# Design review: a minibinder against a Paenibacillus JAB domain-containing protein

The target is a JAB domain-containing protein from Paenibacillus.

Target sequence: MESRVFITSYAYAQLVRVCRAAWPHEACGVLSAPRAPHHESIGPTDGVHPVPNASDRPEARFAFEAESWIETFYRITNNRQMIAGFYHSHPNGSPLPSGSDAAGWPGLPGAAYWIVSFSVRDRAQVKAYLPRQDASGALVFTQVSVQIT

Starting binder sequence: MKKALKKLLDLLEKYLEPLGGDDEDVTLPFEFVDEDGKVYKGRLNLIVNKNSAKEIAEEIVKVAKKYSKDPKDYERLVIQLFMALVYYLNEKKQ

Predicted starting complex, target first:
Amino acid sequence: MESRVFITSYAYAQLVRVCRAAWPHEACGVLSAPRAPHHESIGPTDGVHPVPNASDRPEARFAFEAESWIETFYRITNNRQMIAGFYHSHPNGSPLPSGSDAAGWPGLPGAAYWIVSFSVRDRAQVKAYLPRQDASGALVFTQVSVQIT
Amino acid sequence: MKKALKKLLDLLEKYLEPLGGDDEDVTLPFEFVDEDGKVYKGRLNLIVNKNSAKEIAEEIVKVAKKYSKDPKDYERLVIQLFMALVYYLNEKKQ
């Protein structure tokens, strides 16, 4: 079974816009979708929630500012939404997760990890990943298809 | 961190409040990635009822200290474990 993640065209545009606005710093934040009925697949991501980057090296790393992250979590769960994923940007152009990216992720199960990379400020590429453990137990990120709806 | 922890406790109390007084055993597996990228697997074992927020917070702190090397990893793991539990409780309401 091939894994896919779904995002509305509006949310996709917002994701790129908020990441571009932070350039040349790494943007980060949370993606949300409407709450799914029990046992159903999560619906398409329709919400983009920026969280301030608290890293002391924001041009190359990200860290969710703790109070804003908690407030964002609260708003999503109290607004008939659920967390669908997390995002951050790579102003250096790489679309791939790095080892330091793994340490920056909030770690909620089932969430997809999205990277918005910029080869230049005006040119973005969006990719999404699911975390998995390989045979040795190491964390790896497997790319999944992004479907805009 | 004091403001963040207070907010986490308030959030947890909100999600515990609809529960009854009867104990429920909850086991939450977790994966923590430290700042070096190393992955730890652990379990958060809790007894949950409407009055258990303080006891849950103490256990979360204990587990977070066990798996963290420094204050930044500790803070991240405390937040992660609180939110994992709140997310679990929120999903049960459906």
């Amino acid at each position: 079974m091939e894994s896919r993640v779904f995002i509305t065209s509006y949310a996709y545009a917002q994701l790129v816009r908020v990441c571009r606005a932070a350039w040349p710093h790494e943007a980060c934040g949370v993606l949300s979708a409407p709450r799914a009925p029990h046992h159903e697949s999560i619906g398409p991501t329709d919400g983009v929630h920026p969280v301030p980057n608290a890293s002391d090296r924001p041009e190359a790393r990200f860290a969710f500012e703790a109070e804003s992250w908690i407030e964002t979590f609260y708003r999503i769960t109290n607004n008939r939404q659920m967390i669908a994923g997390f995002y951050h940007s790579h102003p250096n152009g790489s679309p791939l997760p790095s080892g330091s990216d793994a340490a920056g992720w909030p770690g909620l199960p089932g969430a997809a990890y999205w990277i918005v990379s910029f080869s230049v400020r005006d040119r973005a590429q969006v990719k999404a990943y699911l975390p998995r453990q390989d045979a040795s137990g190491a964390l790896v990120f497997t790319q999944v298809s992004v479907q805009i709806t | 961190m004091k403001k963040a922890l207070k907010k986490l406790l308030d959030l947890l109390e909100k999600y515990l409040e609809p529960l009854g007084g009867d104990d429920e055993d909850v086991t939450l597996p977790f994966e923590f990635v430290d700042e070096d990228g190393k992955v730890y697997k652990g379990r958060l074992n809790l007894i949950v009822n409407k009055n258990s927020a303080k006891e849950i917070a103490e256990e979360i702190v204990k587990v977070a200290k066990k798996y963290s090397k420094d204050p930044k990893d500790y803070e991240r793991l405390v937040i992660q474990l609180f939110m994992a539990l709140v997310y679990y409780l929120n999903e049960k309401k459906q």

All structures and outcomes described here are computed predictions, and none comes from an experiment.

## 1. M83K + Y87F

M83K + Y87F ranks far worse than the starting design, which serves as the parent until a variant outranks it. In the parent, Met83 on the binder's third helix lies against target Trp69 and Phe73, and binder Tyr87 also meets Phe73. The variant cannot be placed on the target with confidence. Burying a charged lysine against aromatic rings is the likelier cause, though the loss of the tyrosine hydroxyl is not tested separately.

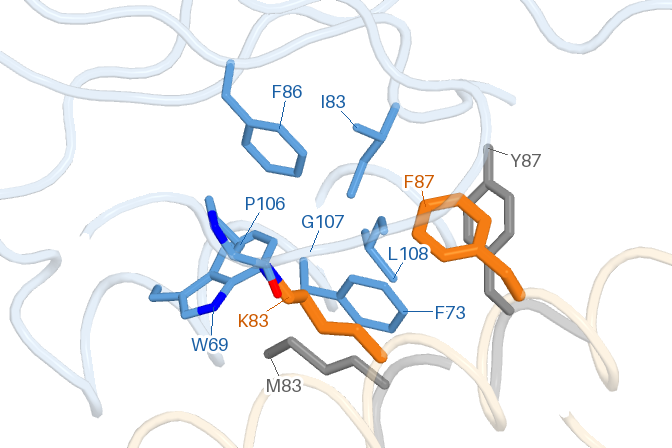
M83K + Y87F laid onto the parent's pose near target Trp69, Phe73 and Leu108, with old side chains gray, new ones orange and target residues blue. Only one of the repeated predictions is pictured each time, with dashes for its possible hydrogen bonds; the description keeps to bonds found in a majority of the models.

## 2. K7L + Y87A

With K7L + Y87A, the modelled interface deteriorates. Lys7, on the binder's first helix, touches target Ile70 and forms a salt bridge with Glu71, whereas leucine rests against Glu71 and Tyr74. Binder Ala87 meets target Pro109 instead of Phe73. The pose shifts, and the first helix trades several contacts for others. Removing most of the side chain at 87 may deprive the binder of an anchor, but either change could contribute.

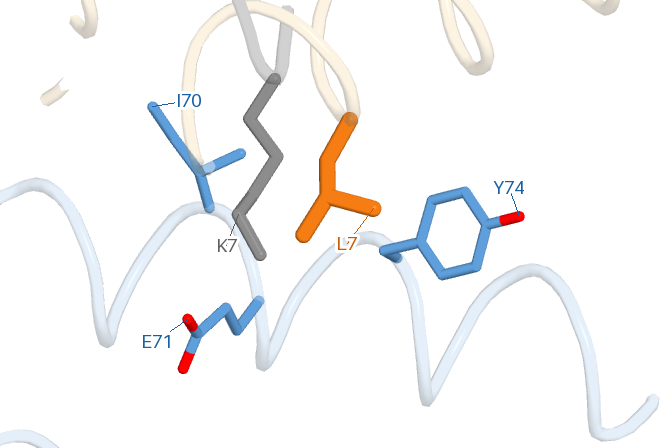
K7L beside target Ile70, Glu71 and Tyr74.

## 3. M83D + Y87L

The variant M83D + Y87L ranks far worse. The parent's packing against target Trp69 and Phe73 gives way to a complex with no reliable arrangement. Leucine keeps binder position 87 hydrophobic, so suspicion falls mainly on the aspartate, which is short, charged and costly to strip of water.

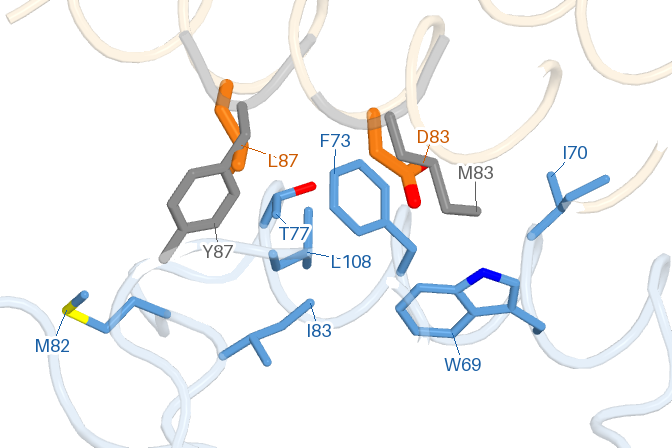
M83D + Y87L among target residues including Trp69, Ile70, Phe73 and Leu108.

## 4. L8F + V86I

L8F + V86I leaves the design ranking worse than the parent. Both positions keep their partners: binder residue 8, on the first helix, touches target Ile70, and binder residue 86, on the third, touches target Phe73. However, binder Leu11 loses its contact with that same phenylalanine. The larger side chains find nothing new to grip and may disturb the packing around them.

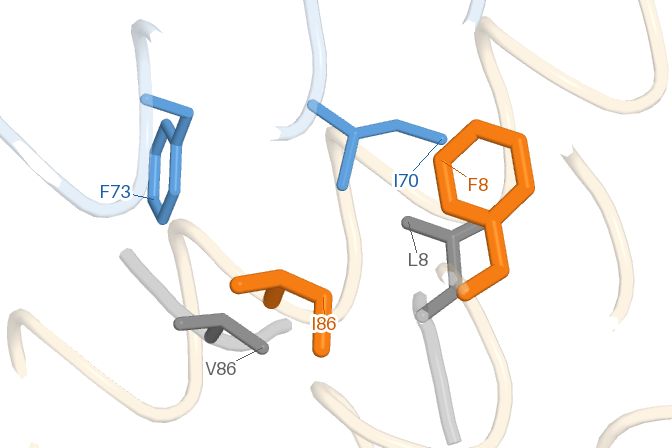
L8F + V86I with target Ile70 and Phe73.

## 5. K3D + V33T

The modelled interface deteriorates under K3D + V33T. Lys3, early in the binder's first helix, lies against target Glu67, and aspartate puts a like charge close to that acid. On the binder's first strand, Thr33 keeps valine's contacts with target Ala102 and Ala103 but brings a hydroxyl to these nonpolar side chains. Binder Glu31 also leaves target Gln133. Repulsion and added polarity are both plausible costs.

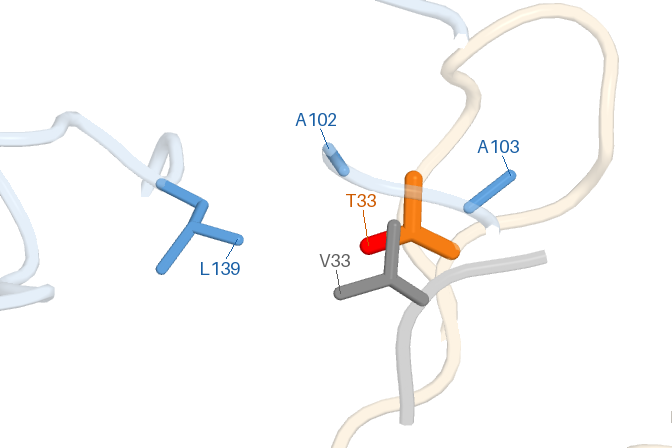
V33T near target Ala102, Ala103 and Leu139.

## 6. I79Y

On its own, I79Y ranks far worse. Ile79 on the binder's third helix sits against target Ala66, and with tyrosine there the prediction finds no dependable placement. Packing against an alanine brings helices close together, so there is probably too little room for a long aromatic side chain.

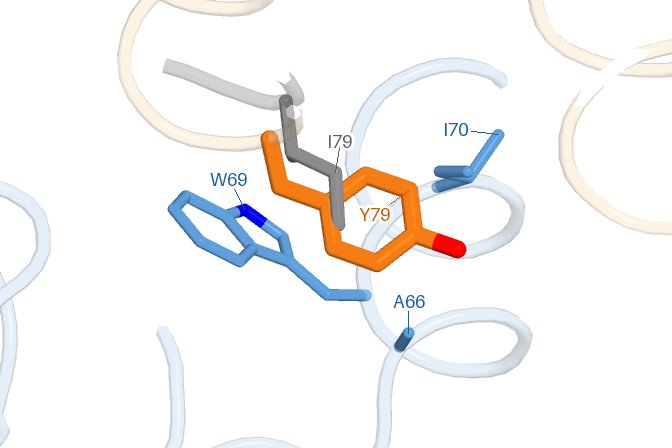
I79Y beside target Ala66, Trp69 and Ile70.

## 7. E31K + M83F

E31K + M83F makes the modelled interface deteriorate sharply. Binder Glu31, on the first strand, touches target Gln133, while lysine finds no lasting partner. Binder Phe83 keeps target Trp69 and Phe73 and adds Ile70, yet binder Lys14 and Gln94 lose target Tyr74 and Arg35, respectively. A rigid ring may fit locally while straining the wider interface, though its effect cannot be separated from the charge reversal.

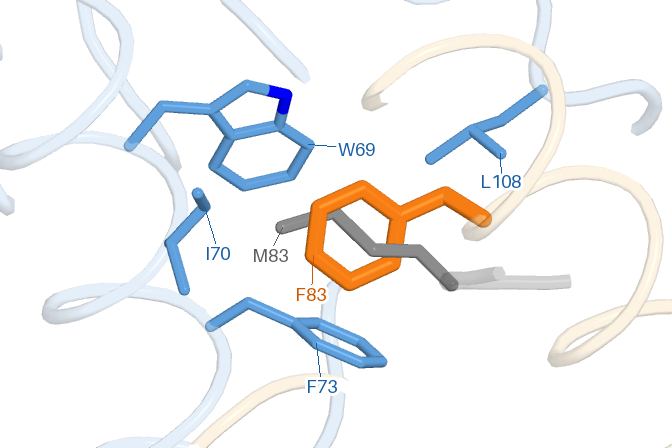
M83F with target Trp69, Ile70, Phe73 and Leu108.

## 8. K14Y + Y15H

The pair K14Y + Y15H ranks worse. On the parent's first helix, Lys14 lies along target Tyr74 and Tyr15 hydrogen-bonds to target Thr77. The new Tyr14 only grazes target Asn78, and the histidine holds no consistent contact. Binder Gln80 gains packing against target Pro106, apparently too little to offset the loosening of this end of the first helix.

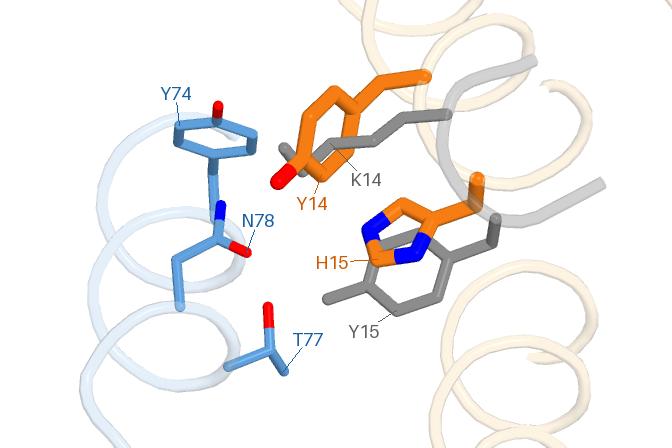
K14Y + Y15H near target Tyr74, Thr77 and Asn78.

## 9. L8R

With the single change L8R, the design ranks far worse. Binder Leu8 makes a hydrophobic contact with target Ile70, and arginine leaves the binder's position on the target uncertain. The site probably offers a large, charged group neither space nor a compensating partner.

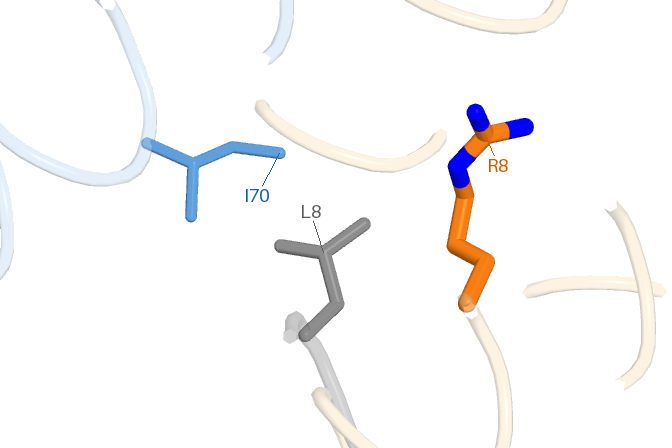
L8R laid onto the parent's pose beside target Ile70.

## 10. V39L + E91I

V39L + E91I ranks worse than the parent. Val39, on the binder's second strand, brushes target Gly137 and Leu139, and leucine makes fuller contact with the latter. On the third helix, binder Glu91 has no stable partner, and isoleucine only just reaches target His39. Meanwhile, binder Lys14 loses target Tyr74. These peripheral gains bring no net benefit, and the contacts do not clearly say why.

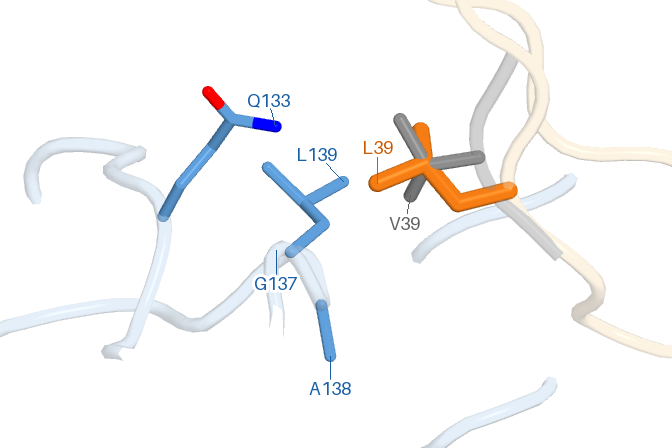
V39L near target Gln133, Gly137, Ala138 and Leu139.

## 11. K72D + Q80E

After K72D + Q80E, the modelled interface deteriorates. Both changes lie on the binder's third helix. Lys72 lightly touches target Asp56, a contact that aspartate loses. Binder Gln80 skims target Pro106 and Gly107, as does glutamate, which also brushes Trp105. The variant plausibly gives up a favorable charge pairing while placing an acid beside an uncharged stretch of loop.

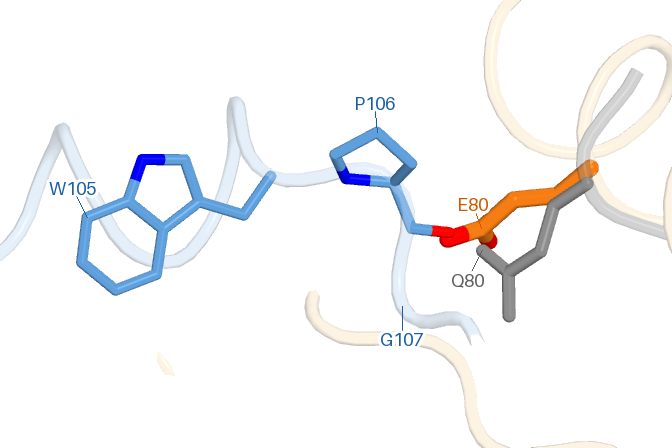
Q80E alongside target Trp105, Pro106 and Gly107.

## 12. K14E

K14E alone ranks worse. The glutamate retains lysine's packing against target Tyr74 and adds a hydrogen bond to it, but binder Leu11 loses target Phe73. A hydrogen bond that competes with water may be worth less than the hydrophobic contact surrendered.

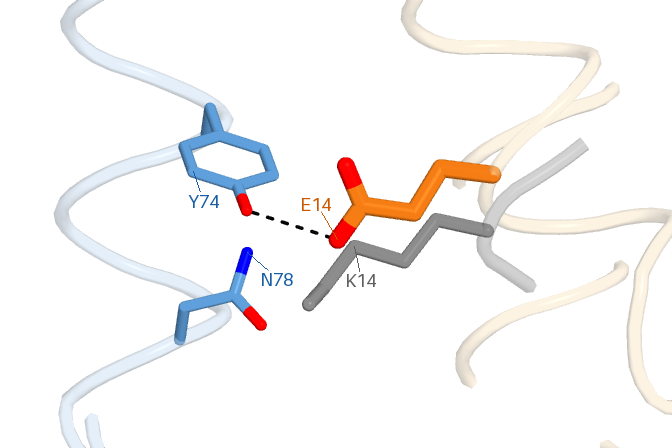
K14E with target Tyr74 and Asn78.

## 13. Y87L

With Y87L, the modelled interface improves, and this variant becomes the parent. Binder Leu87 keeps tyrosine's contact with target Phe73 and also reaches Leu108. A branched aliphatic side chain seems to fit well between these hydrophobic residues, one from a helix and one from a loop. The gain comes despite binder Val33 losing target Ala103 and binder Gln94 losing target Arg35. It also points to M83D as the damaging change in variant 3.

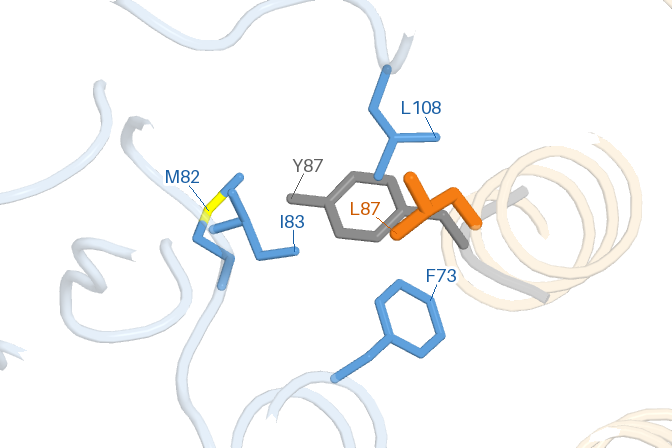
Y87L among target Phe73, Met82, Ile83 and Leu108.

## 14. Y15L + M83D

Against the new parent, Y15L + M83D ranks far worse. In that parent, binder Tyr15 hydrogen-bonds to the side chain and backbone of target Thr77, and binder Met83 nestles among target Trp69, Ile70, Phe73 and Leu108. No trustworthy pose emerges for the variant. Leucine cannot make tyrosine's hydrogen bonds, but the resemblance to variant 3 suggests that charge at 83 is the main problem.

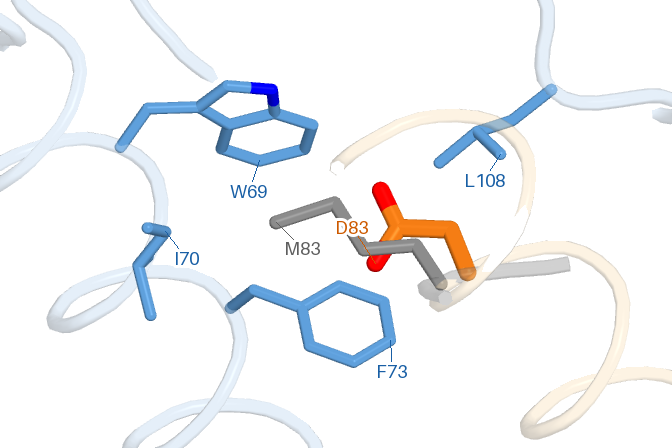
M83D laid onto the parent's pose among target Trp69, Ile70, Phe73 and Leu108.

## 15. L8F + L87D

The modelled interface deteriorates severely with L8F + L87D. In the parent, binder Leu8 meets target Ile70, and binder Leu87 bridges target Phe73 and Leu108. The variant's placement is too uncertain to assign contacts. A carboxylate in that hydrophobic patch is a likely cause, although L8F, also present in the lower-ranked variant 4, may add to the damage.

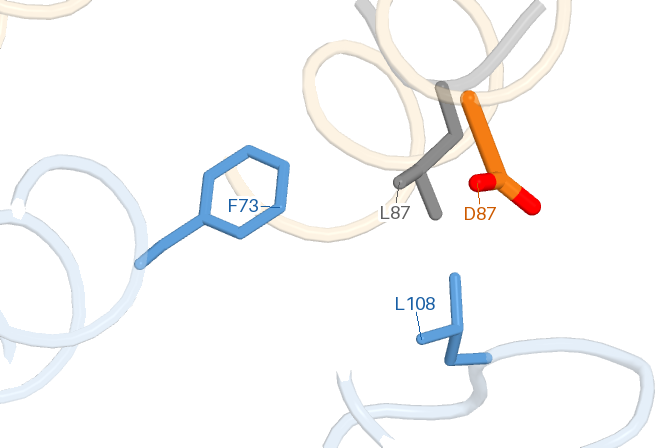
L87D beside target Phe73 and Leu108.

## 16. K7L + M83L

K7L + M83L ranks better, and both changes join Y87L in the parent. Binder Leu7 gives up the salt bridge to target Glu71, keeps Ile70 and adds packing against Glu67. Binder Leu83 retains target Trp69, Phe73 and Leu108 but no longer reaches Ile70. Leucine is less flexible than either residue it replaces and may cover this surface at a lower cost in mobility. Neither change can be credited alone, but the salt bridge is evidently dispensable here.

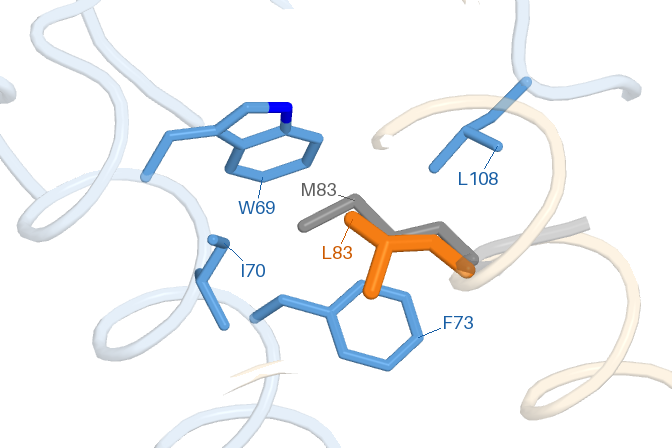
M83L with target Trp69, Ile70, Phe73 and Leu108.

## 17. E31I + A84I

The modelled interface improves with E31I + A84I, and both changes are kept. In the parent, binder Glu31 only grazes target Gln133, whereas isoleucine packs against both Gln133 and Trp105. Binder Lys41 also gains packing against that glutamine. On the binder's third helix, Ala84 brushes target Leu108, and isoleucine remains marginal, skimming Gly107 and Leu108. The nonpolar contact with the tryptophan is the most apparent explanation, though the changes are not tested apart.

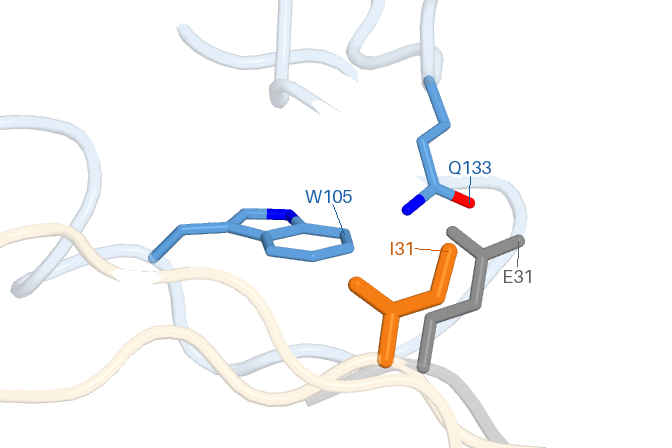
E31I beside target Trp105 and Gln133.

## The resulting design and what the target wants

The best design overall is variant 17, which carries K7L + E31I + M83L + A84I + Y87L and ranks far better than the start, with a confidently predicted interface.

Final binder sequence: MKKALKLLLDLLEKYLEPLGGDDEDVTLPFIFVDEDGKVYKGRLNLIVNKNSAKEIAEEIVKVAKKYSKDPKDYERLVIQLFLILVLYLNEKKQ

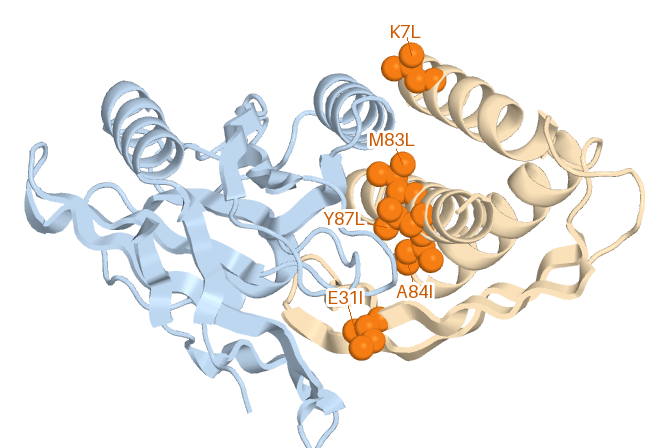
The whole final complex, with the target pale blue, the binder pale orange and side chains that differ from the start as orange spheres.

The predictions favor medium-sized aliphatic side chains over the patch formed by target Trp69, Ile70, Phe73 and Leu108. The binder's third helix supplies Ile79, Leu83, Val86 and Leu87, with leucine at 87 the only gain shown in isolation. Its first helix adds Leu7, Leu8 and Leu11 along target Ile70, Phe73 and Tyr74. On its first strand, Ile31 and Val33 extend nonpolar coverage to target Trp105, Ala102 and Ala103.

Around this core, the predictions favor complementary polar residues. Binder Lys3 and Lys14 lie against target Glu67 and Tyr74, while binder Lys72 and Glu35 form salt bridges with target Asp56 and Arg61, respectively. Binder Arg76 and Gln80 hydrogen-bond to the target backbone at Ala103 and Gly107.

The clearest thing to avoid is charge at binder positions 8, 83 or 87, since every such variant loses a reliable pose. Variants that introduce aromatic rings at 8, 79 or 83, or acids at 3, 14 or 72, also rank worse, although much of that evidence comes from paired changes. An added contact is no guarantee of a better predicted interface when packing is lost elsewhere.